User: The target is the lichenan-specific phosphotransferase enzyme IIB component from Bacillota.

Target sequence: MKNIMLMCNAGMSTSVLVRKMERVVEERNLELTIWAISETDFEKNWRKADAILLGPQVNYMKDKVIETVGDNVSVAVIDIVDYGRMNGEKVLDLAISLL

Starting nanobody, numbered sequentially: QVQLQESGGGLVQAGGSLRLSCTASGRTDSIAIMGWFRQAPGKEREFVATVDYSTDITDYADSVKGRFTISRDNAKNTVYLQMNSLKPEDTAVYYCAALVPVSPDSDEYNEYWGQGTQVTVSS

Co-folded model of the target and the binder:
């Protein structure tokens, strides 16, 4: 069971995106969990993640996140278009590519 | 451009029911998704339920599935949250929220939030 973590600001868009990703996981019968955290919970939770996606609004943190997790977890920023359209399938494909 | 007003909160005993309402005003013809979120004291705001206005697909947090039902009345520009079998853990401020595209062709959405309505479930 692989864990995909999204680090985004809490909000409706992030919540909807996560739910759309979870639907794709179910449809494809994948062994993945999807969950979102805020910036303030990152230090506490990153060790649970197998891949980390950053929302475009927190792109500025990419270098710090990579410094913190090192080689243990792959990190990518979600494409602003895919985030804005809440494209669960494309964002999930990005996450899978990091695994 | 969109204003949201919640109502229907209150105090209820565990096992009871409440129905929340959220009425949208302003430029409501472009709302794409509406939903409910909640925030308990000392916790982050969490997803409760949404309805997609184009597909009528609803979605629920696992913690409320089977107990809560989201519905809408388009004539009144109103979304409801029927909350049954309430538990003390459901105690929170409940917020209505809406996603509206920035423009008809935009890939970006504006979020609009109500001021919240308190739900308190006593044991």
């Amino acid at each position: 069971m692989k864990n995909i973590m999204l680090m985004c600001n809490a909000g409706m868009s992030t919540s909807v995106l996560v739910r759309k990703m979870e639907r794709v996981v179910e449809e494809r019968n994948l062994e993945l969990t999807i969950w979102a955290i805020s910036e303030t919970d990152f230090e506490k939770n990153w060790r649970k993640a197998d891949a980390i996606l950053l929302g475009p609004q927190v792109n500025y943190m990419k270098d710090k996140v990579i410094e913190t997790v090192g080689d243990n977890v792959s990190v990518a920023v979600i494409d602003i278009v895919d985030y804005g359209r809440m494209n669960g399938e494309k964002v999930l494909d990005l996450a899978i590519s990091l695994l | 451009q969109v204003q949201l007003q919640e109502s229907g909160g209150g105090l209820v005993q565990a096992g009871g029911s409440l129905r929340l309402s959220c009425t949208a005003s302003g430029r409501t013809d472009s709302i794409a998704i509406m939903g409910w979120f909640r925030q308990a004291p000392g916790k982050e705001r969490e997803f409760v339920a949404t309805v997609d206005y184009s597909t009528d697909i609803t979605d629920y947090a696992d913690s409320v599935k089977g107990r809560f039902t989201i519905s809408r009345d388009n004539a009144k520009n109103t979304v409801y949250l029927q909350m049954n079998s309430l538990k003390p853990e459901d105690t929170a401020v409940y917020y209505c929220a809406a996603l509206v595209p920035v423009s008809p062709d935009s890939d970006e959405y504006n979020e609009y939030w109500g001021q919240g309505t308190q739900v308190t479930v006593s044991s």

Model: All structures and outcomes here are model predictions, so experiments might show something different.

User: In the binder's CDR3, Tyr109 contacts target Gly84 and Met86, while Glu111 hydrogen-bonds to target Met12 and Ser13. CDR2's Asp52 grazes target Lys20. Are p.Asp52Glu, p.Tyr109Leu and p.Glu111Tyr together harmful or helpful?

Model: Harmful, by prediction. No reliable pose emerges. Losing Glu111's hydrogen bonds may matter, but no mutation is isolated.

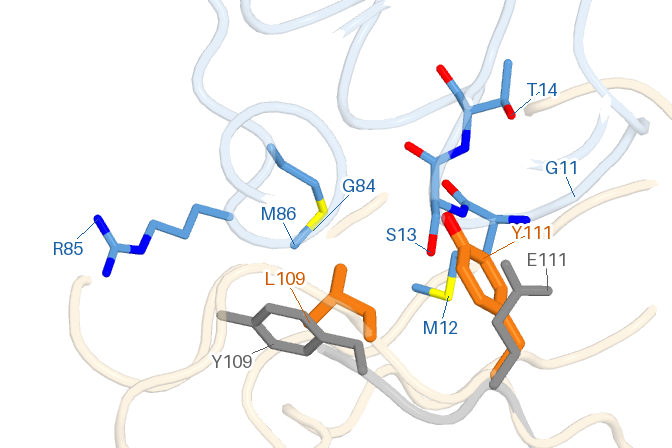
Overlaid on the earlier pose, p.Glu111Tyr and p.Tyr109Leu appear near target Met12 and Gly84, with old side chains gray, new ones orange and target residues blue. These views use one predicted model apiece and draw its polar contacts as dashes; the text goes by what most predictions agree on, which may be fewer bonds.

User: Binder Ile33, in CDR1, and Leu99, in CDR3, contact target Met12; CDR2's Asp59 salt-bridges target Arg19. Do p.Ile33Tyr, p.Asp59Asn and p.Leu99Ile reduce binding?

Model: Yes, predicted binding falls and placement becomes uncertain. Crowding Met12 or neutralizing Asp59 could be responsible.

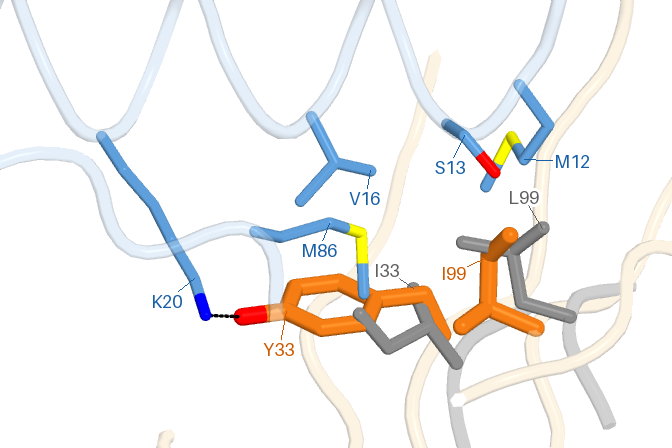
Mutations p.Leu99Ile and p.Ile33Tyr near target Met12 and Met86.

User: Binder Thr50, in CDR2, brushes target Met12 and Val16. Is p.Thr50Lys an improvement?

Model: No, a predicted regression, without a dependable pose. A long, positive side chain probably suits neither these nonpolar neighbours nor nearby target Arg19.

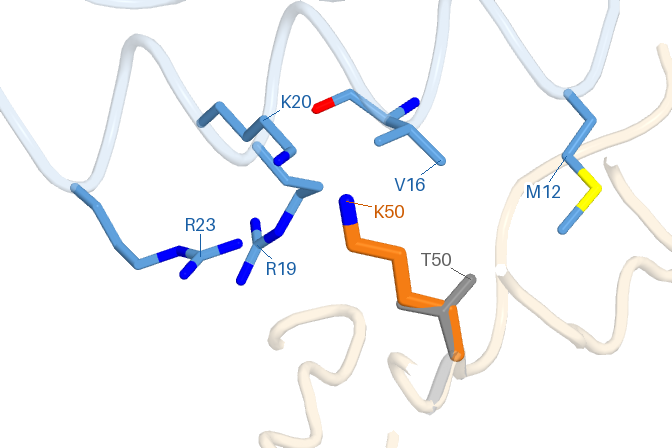
Mutation p.Thr50Lys overlaid on the earlier pose, near target Val16 and Arg19.

User: Binder Asp59 and CDR3's Asp107 salt-bridge target Arg19 and Arg85, respectively, and Glu111 bonds to target Ser13. Do p.Asp59Lys, p.Asp107Tyr and p.Glu111His improve recognition?

Model: No, modelled recognition worsens, with no settled pose. Lysine facing Arg19 could be repulsive, though any of these mutations might contribute.

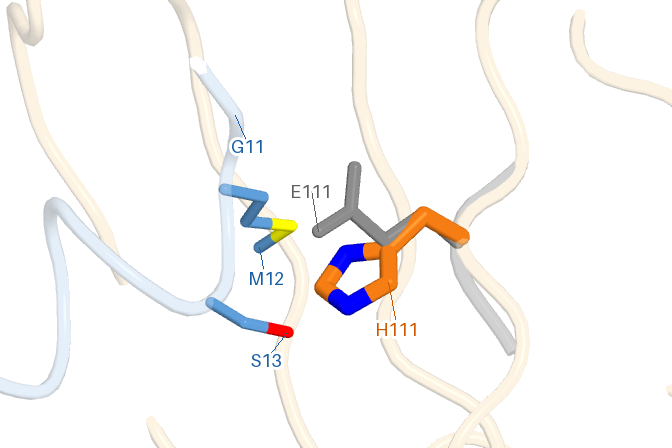
Mutation p.Glu111His overlaid on the earlier pose, near target Gly11, Met12 and Ser13.

User: Binder Asp107 also shares a backbone hydrogen bond with target Arg85. Does p.Asp107Glu reduce affinity?

Model: No, predicted affinity seems steady, and the starting design remains the incumbent. Glutamate only skims target Ile80, Val81 and Gly84, suggesting the Arg85 bonds are dispensable.

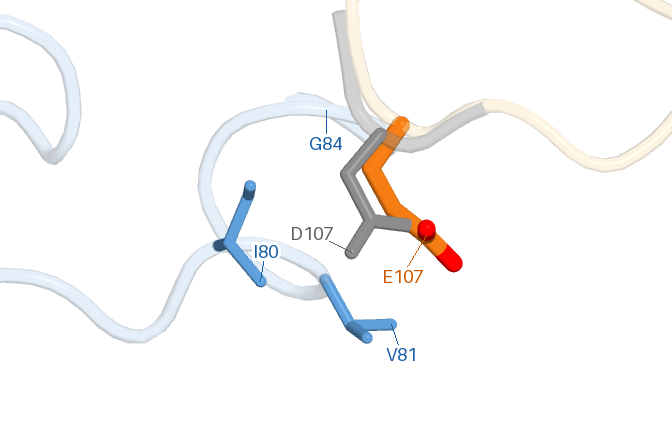
Mutation p.Asp107Glu near target Ile80, Val81 and Gly84, with the old binder overlaid on the new pose.

User: Is p.Asp107Tyr alone, replacing that Arg85 salt bridge, harmful or helpful?

Model: Helpful in the model, making this the incumbent. Tyrosine lies against target Ile80, Val81, Gly84 and Arg85, hydrogen-bonding to the last. Binder Tyr109 gains a bond to Gly84's backbone, while Leu99 leaves target Met86. This partly nonpolar patch probably welcomes an uncharged side chain.

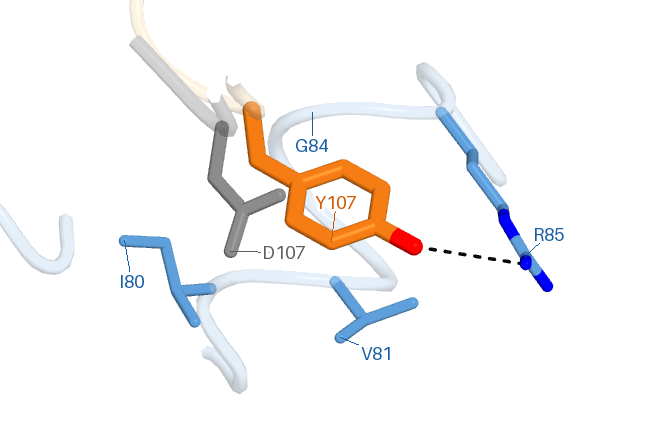
Mutation p.Asp107Tyr near target Val81 and Arg85, with the old binder overlaid on the new pose.

User: Binder Leu99 now rests against target Met12 and Ser13. Does p.Leu99Phe reduce binding?

Model: Yes, predicted binding drops sharply, leaving no trustworthy pose. The space beside Met12 is probably too tight for a ring.

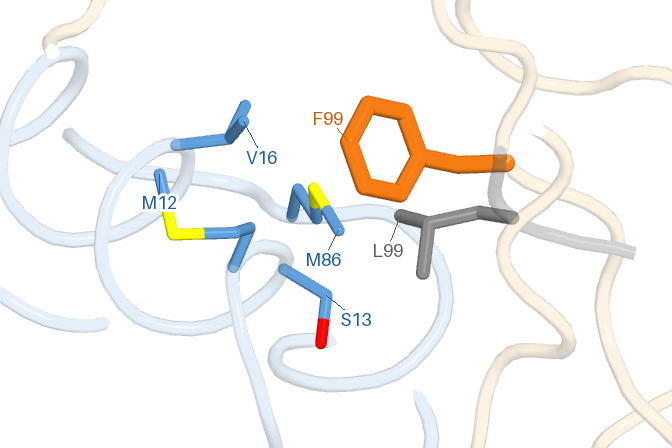
Mutation p.Leu99Phe near target Met12 and Ser13.

User: In the binder's CDR3, Ala98 grazes target Met12, Pro101 has no lasting contact, and Tyr109 touches target Gly84 and Met86. Are p.Ala98Val, p.Pro101Arg and p.Tyr109Phe an improvement?

Model: Yes, a predicted improvement, and the new incumbent. Val98 still only grazes Met12, but Arg101 hydrogen-bonds to Gly84's backbone, and Phe109 adds target Tyr83 while giving up its own Gly84 bond. These gains may outweigh the lost contacts, though credit cannot be divided.

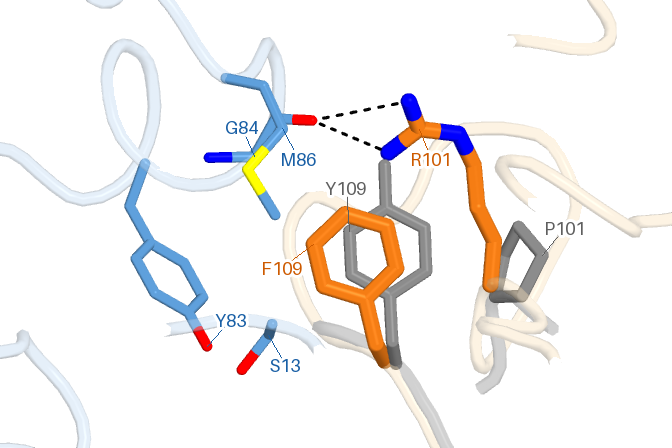
Mutations p.Tyr109Phe and p.Pro101Arg near target Tyr83, Gly84 and Met86.

User: Binder Thr58, in CDR2, brushes target Arg23; Leu99 contacts target Met12 and Ser13; Tyr107 covers target Ile80, Val81 and Gly84. Do p.Thr58Glu, p.Leu99Ile and p.Tyr107Ala improve recognition?

Model: Yes, computed recognition improves, and this becomes the incumbent. Glu58 makes no stable contact, Ile99 adds target Met86, and Ala107 keeps Val81 and Gly84. Binder Asp52 now salt-bridges target Lys20, Asp105 gains a backbone hydrogen bond with target Arg85, and Phe109 reaches Ser13. Together, the mutations may let the loops seat better.

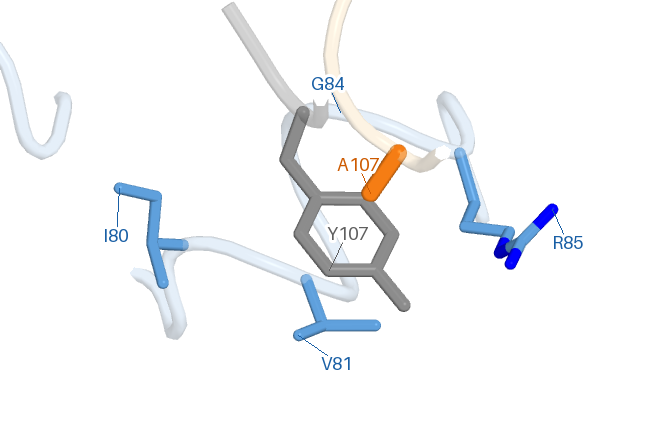
Mutation p.Tyr107Ala near target Val81 and Gly84.

User: Binder Ala97, in CDR3, contacts target Met12; Ala107 and Phe109 flank target Gly84. Do p.Ala97Ser, p.Ala107Leu and p.Phe109Trp reduce affinity?

Model: Yes, predicted affinity seems to decrease. Ser97 keeps Met12 and Leu107 adds target Arg85, but Trp109 loses Gly84, and binder Asp105's bond disappears. Added bulk may displace CDR3.

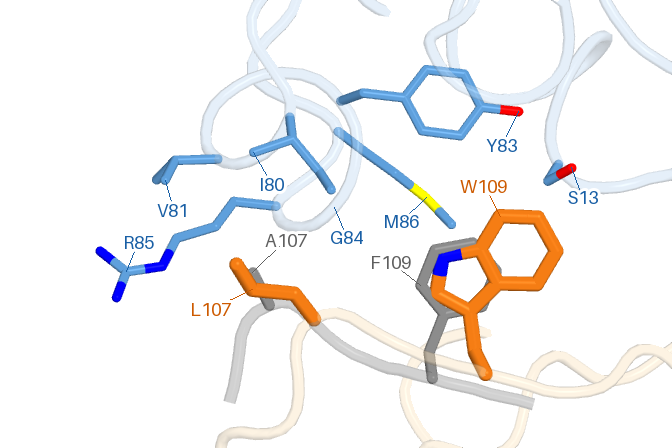
Mutations p.Phe109Trp and p.Ala107Leu near target Gly84 and Arg85.

User: Binder Val98 grazes target Met12, Arg101 bonds to target Gly84, and Ala107 contacts target Val81 and Gly84. Are the reversions p.Val98Ala, p.Arg101Pro and p.Ala107Asp harmful or helpful?

Model: Very harmful, by prediction. Positions 101 and 107 both lose Gly84, and Asp105's bond goes too, probably loosening CDR3's hold.

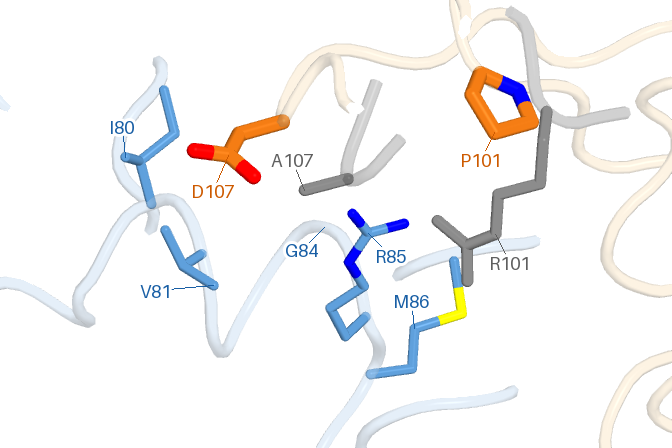
Mutations p.Ala107Asp and p.Arg101Pro near target Val81 and Gly84.

User: Binder Ile33 contacts target Met12; Arg101 and Glu111 bond to the target's backbone. Do p.Ile33Trp, p.Arg101Gln and p.Glu111Ile reduce binding?

Model: Yes, modelled binding falls steeply, and the pose is unresolved. Tryptophan may crowd Met12, and isoleucine cannot replace glutamate's hydrogen bonds.

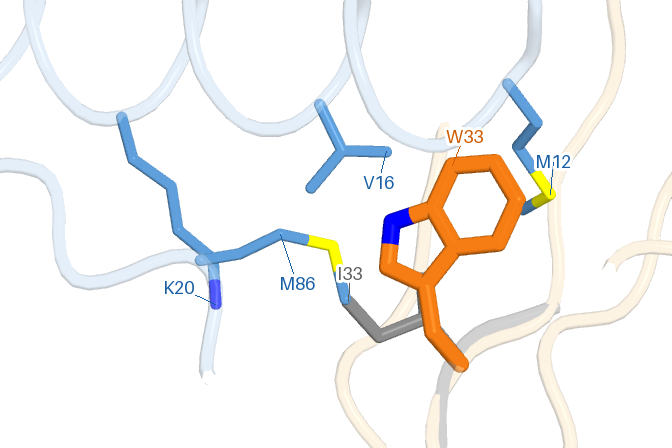
Mutation p.Ile33Trp overlaid on the earlier pose, near target Met12 and Val16.

User: Binder Phe109 touches target Ser13, Tyr83, Gly84 and Met86. Is p.Phe109Tyr an improvement?

Model: No, a predicted regression. Tyrosine hydrogen-bonds to Ser13 but loses Tyr83 and Met86. Its hydroxyl apparently draws the ring away from more valuable hydrophobic packing.

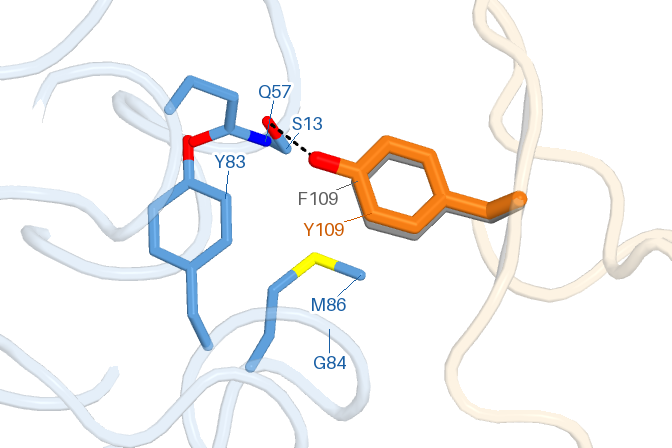
Mutation p.Phe109Tyr near target Ser13, Tyr83 and Met86.

User: Binder Ile33 contacts target Met12, CDR1's Gly35 skims it, and Asp59 pairs with target Arg19. Do p.Ile33Asn, p.Gly35Leu and p.Asp59Glu improve recognition?

Model: No, predicted recognition worsens greatly, with no credible pose. Added polarity at 33 or bulk at 35 could spoil Met12's surroundings.

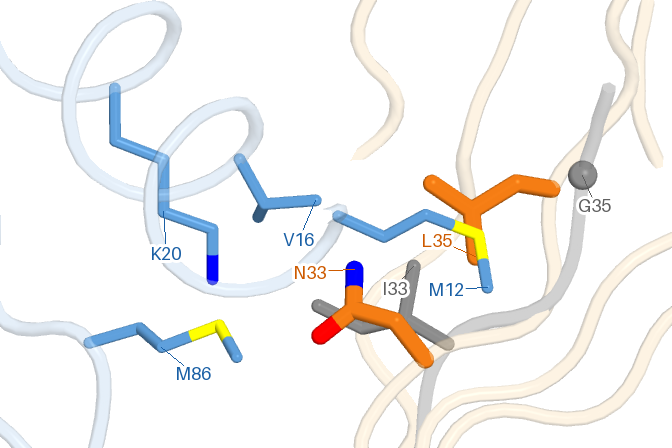
Mutations p.Ile33Asn and p.Gly35Leu near target Met12 and Val16.

User: Binder Arg101 and Ala107 engage target Gly84, and CDR3's Ser106 brushes target Arg85. Do p.Arg101Glu, p.Ser106Trp and p.Ala107Tyr reduce affinity?

Model: Yes, computed affinity seems to decrease markedly. Glu101 salt-bridges Arg85 and Tyr107 touches it, but both lose Gly84, and Trp106 finds no regular partner. Binder Phe109 also loses target Ser13 and Met86. The salt bridge apparently cannot compensate.

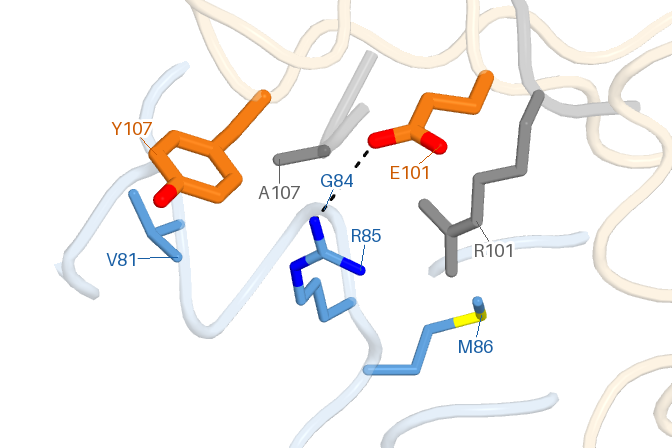
Mutations p.Ala107Tyr and p.Arg101Glu near target Gly84 and Arg85.

User: Binder Asp52 salt-bridges target Lys20. Is p.Asp52Arg harmful or helpful?

Model: Severely harmful in the model, which cannot place the binder reliably. Charge reversal probably turns attraction to Lys20 into repulsion.

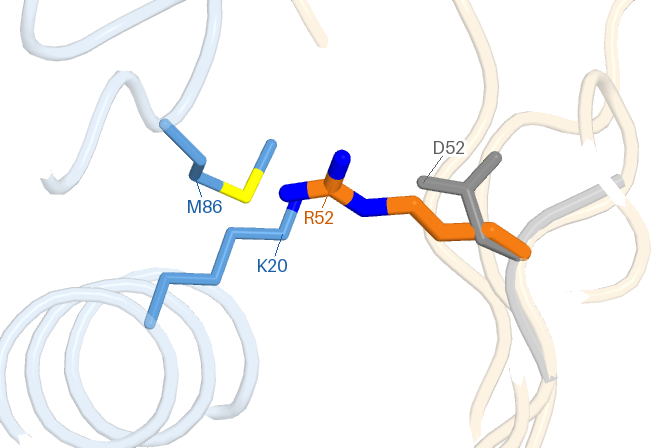
Mutation p.Asp52Arg overlaid on the earlier pose, near target Lys20.

User: Binder Gly35 lies just within reach of target Met12. Does p.Gly35Ser reduce binding?

Model: Yes, predicted binding drops substantially. Serine grazes Met12 and target Val16, while binder Asp59's packing shifts from target Arg19 to Arg23, and Glu111 loses target Gly11. Even a small polar side chain may intrude on Met12's space.

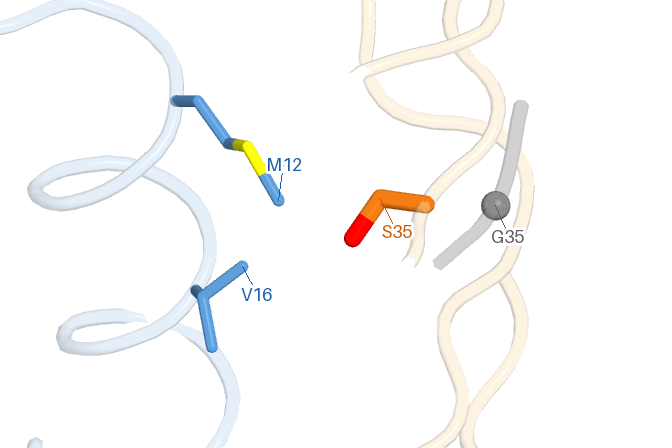
Mutation p.Gly35Ser near target Met12 and Val16.

User: Binder Ile99 contacts target Met12, Ser13 and Met86; Ser106 skims target Arg85; Ala107 touches target Val81 and Gly84. Are p.Ile99Leu, p.Ser106Gly and p.Ala107Gly an improvement?

Model: No, a large predicted regression. Leu99 loses Met86, both glycines make only glancing contacts, and Asp105's bond vanishes. Adjacent glycines may leave the loop too flexible.

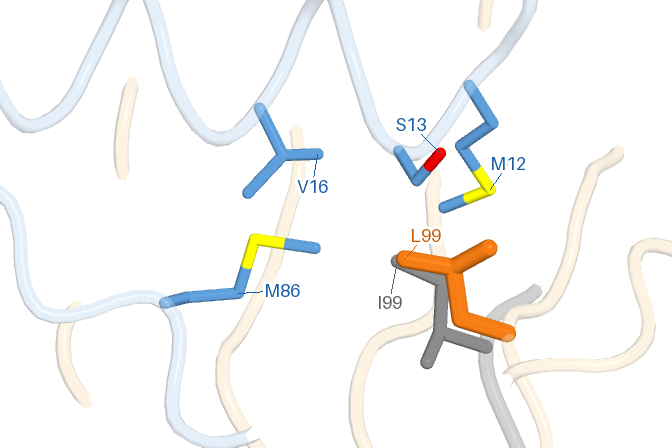
Mutation p.Ile99Leu near target Met12 and Met86.

User: Binder Ala32, in CDR1, has no consistent contact, Val98 grazes target Met12, and Arg101 bonds to target Gly84. Do p.Ala32Asn, p.Val98Ala and p.Arg101Pro improve recognition?

Model: No, modelled recognition worsens greatly. Positions 32 and 98 show unchanged contacts, but Pro101 loses Gly84 and binder Ile99 loses target Met86. That points toward Arg101 without isolating it.

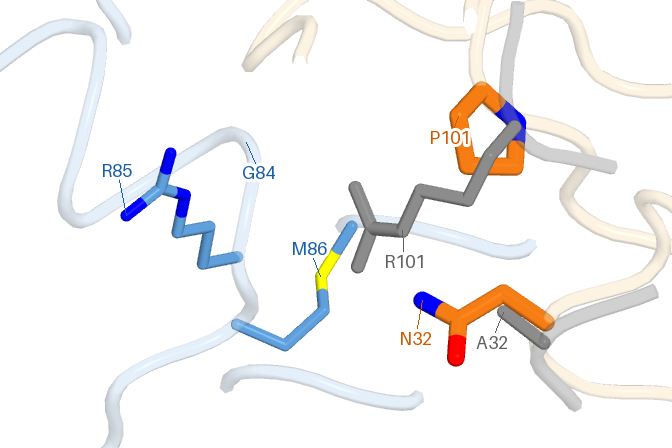
Mutations p.Arg101Pro and p.Ala32Asn, with target Gly84, Arg85 and Met86.

User: Which design is best overall?

Model: The incumbent, carrying p.Thr58Glu, p.Ala98Val, p.Leu99Ile, p.Pro101Arg, p.Asp107Ala and p.Tyr109Phe. It is predicted to bind far better than the start, with a confidently modelled interface.

Final sequence: QVQLQESGGGLVQAGGSLRLSCTASGRTDSIAIMGWFRQAPGKEREFVATVDYSTDIEDYADSVKGRFTISRDNAKNTVYLQMNSLKPEDTAVYYCAVIVRVSPDSAEFNEYWGQGTQVTVSS

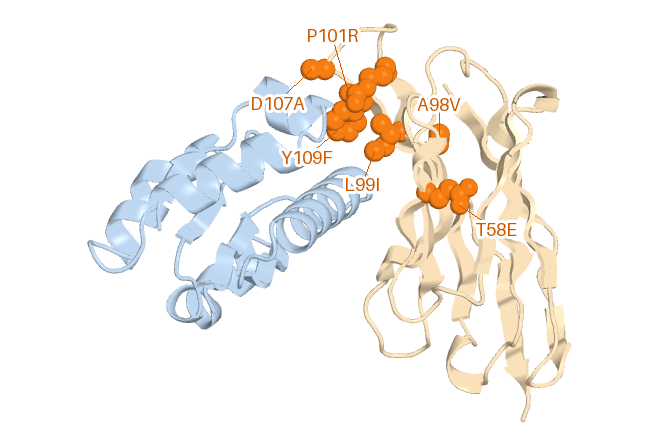
The final complex, with the target pale blue, the binder pale orange and side chains differing from the start as orange spheres.

User: What does this target want from a binder?

Model: The predictions favor a snug hydrophobic pocket for target Met12, formed by binder Ile33, Phe37, Ala97, Ile99 and Trp113, with Gly35 leaving room. Binder Glu111 hydrogen-bonds alongside, and Asp52 and Asp59 complement target Lys20 and Arg19, though Glu111 and Asp59 are never mutated alone.

Around target Gly84, they favor phenylalanine at binder position 109, a backbone-bonding arginine at 101 and an uncharged residue at 107, with alanine in the best combination. They disfavor positive charge at 50 or 52, a ring at 99, a hydroxyl on Phe109 and even serine at 35.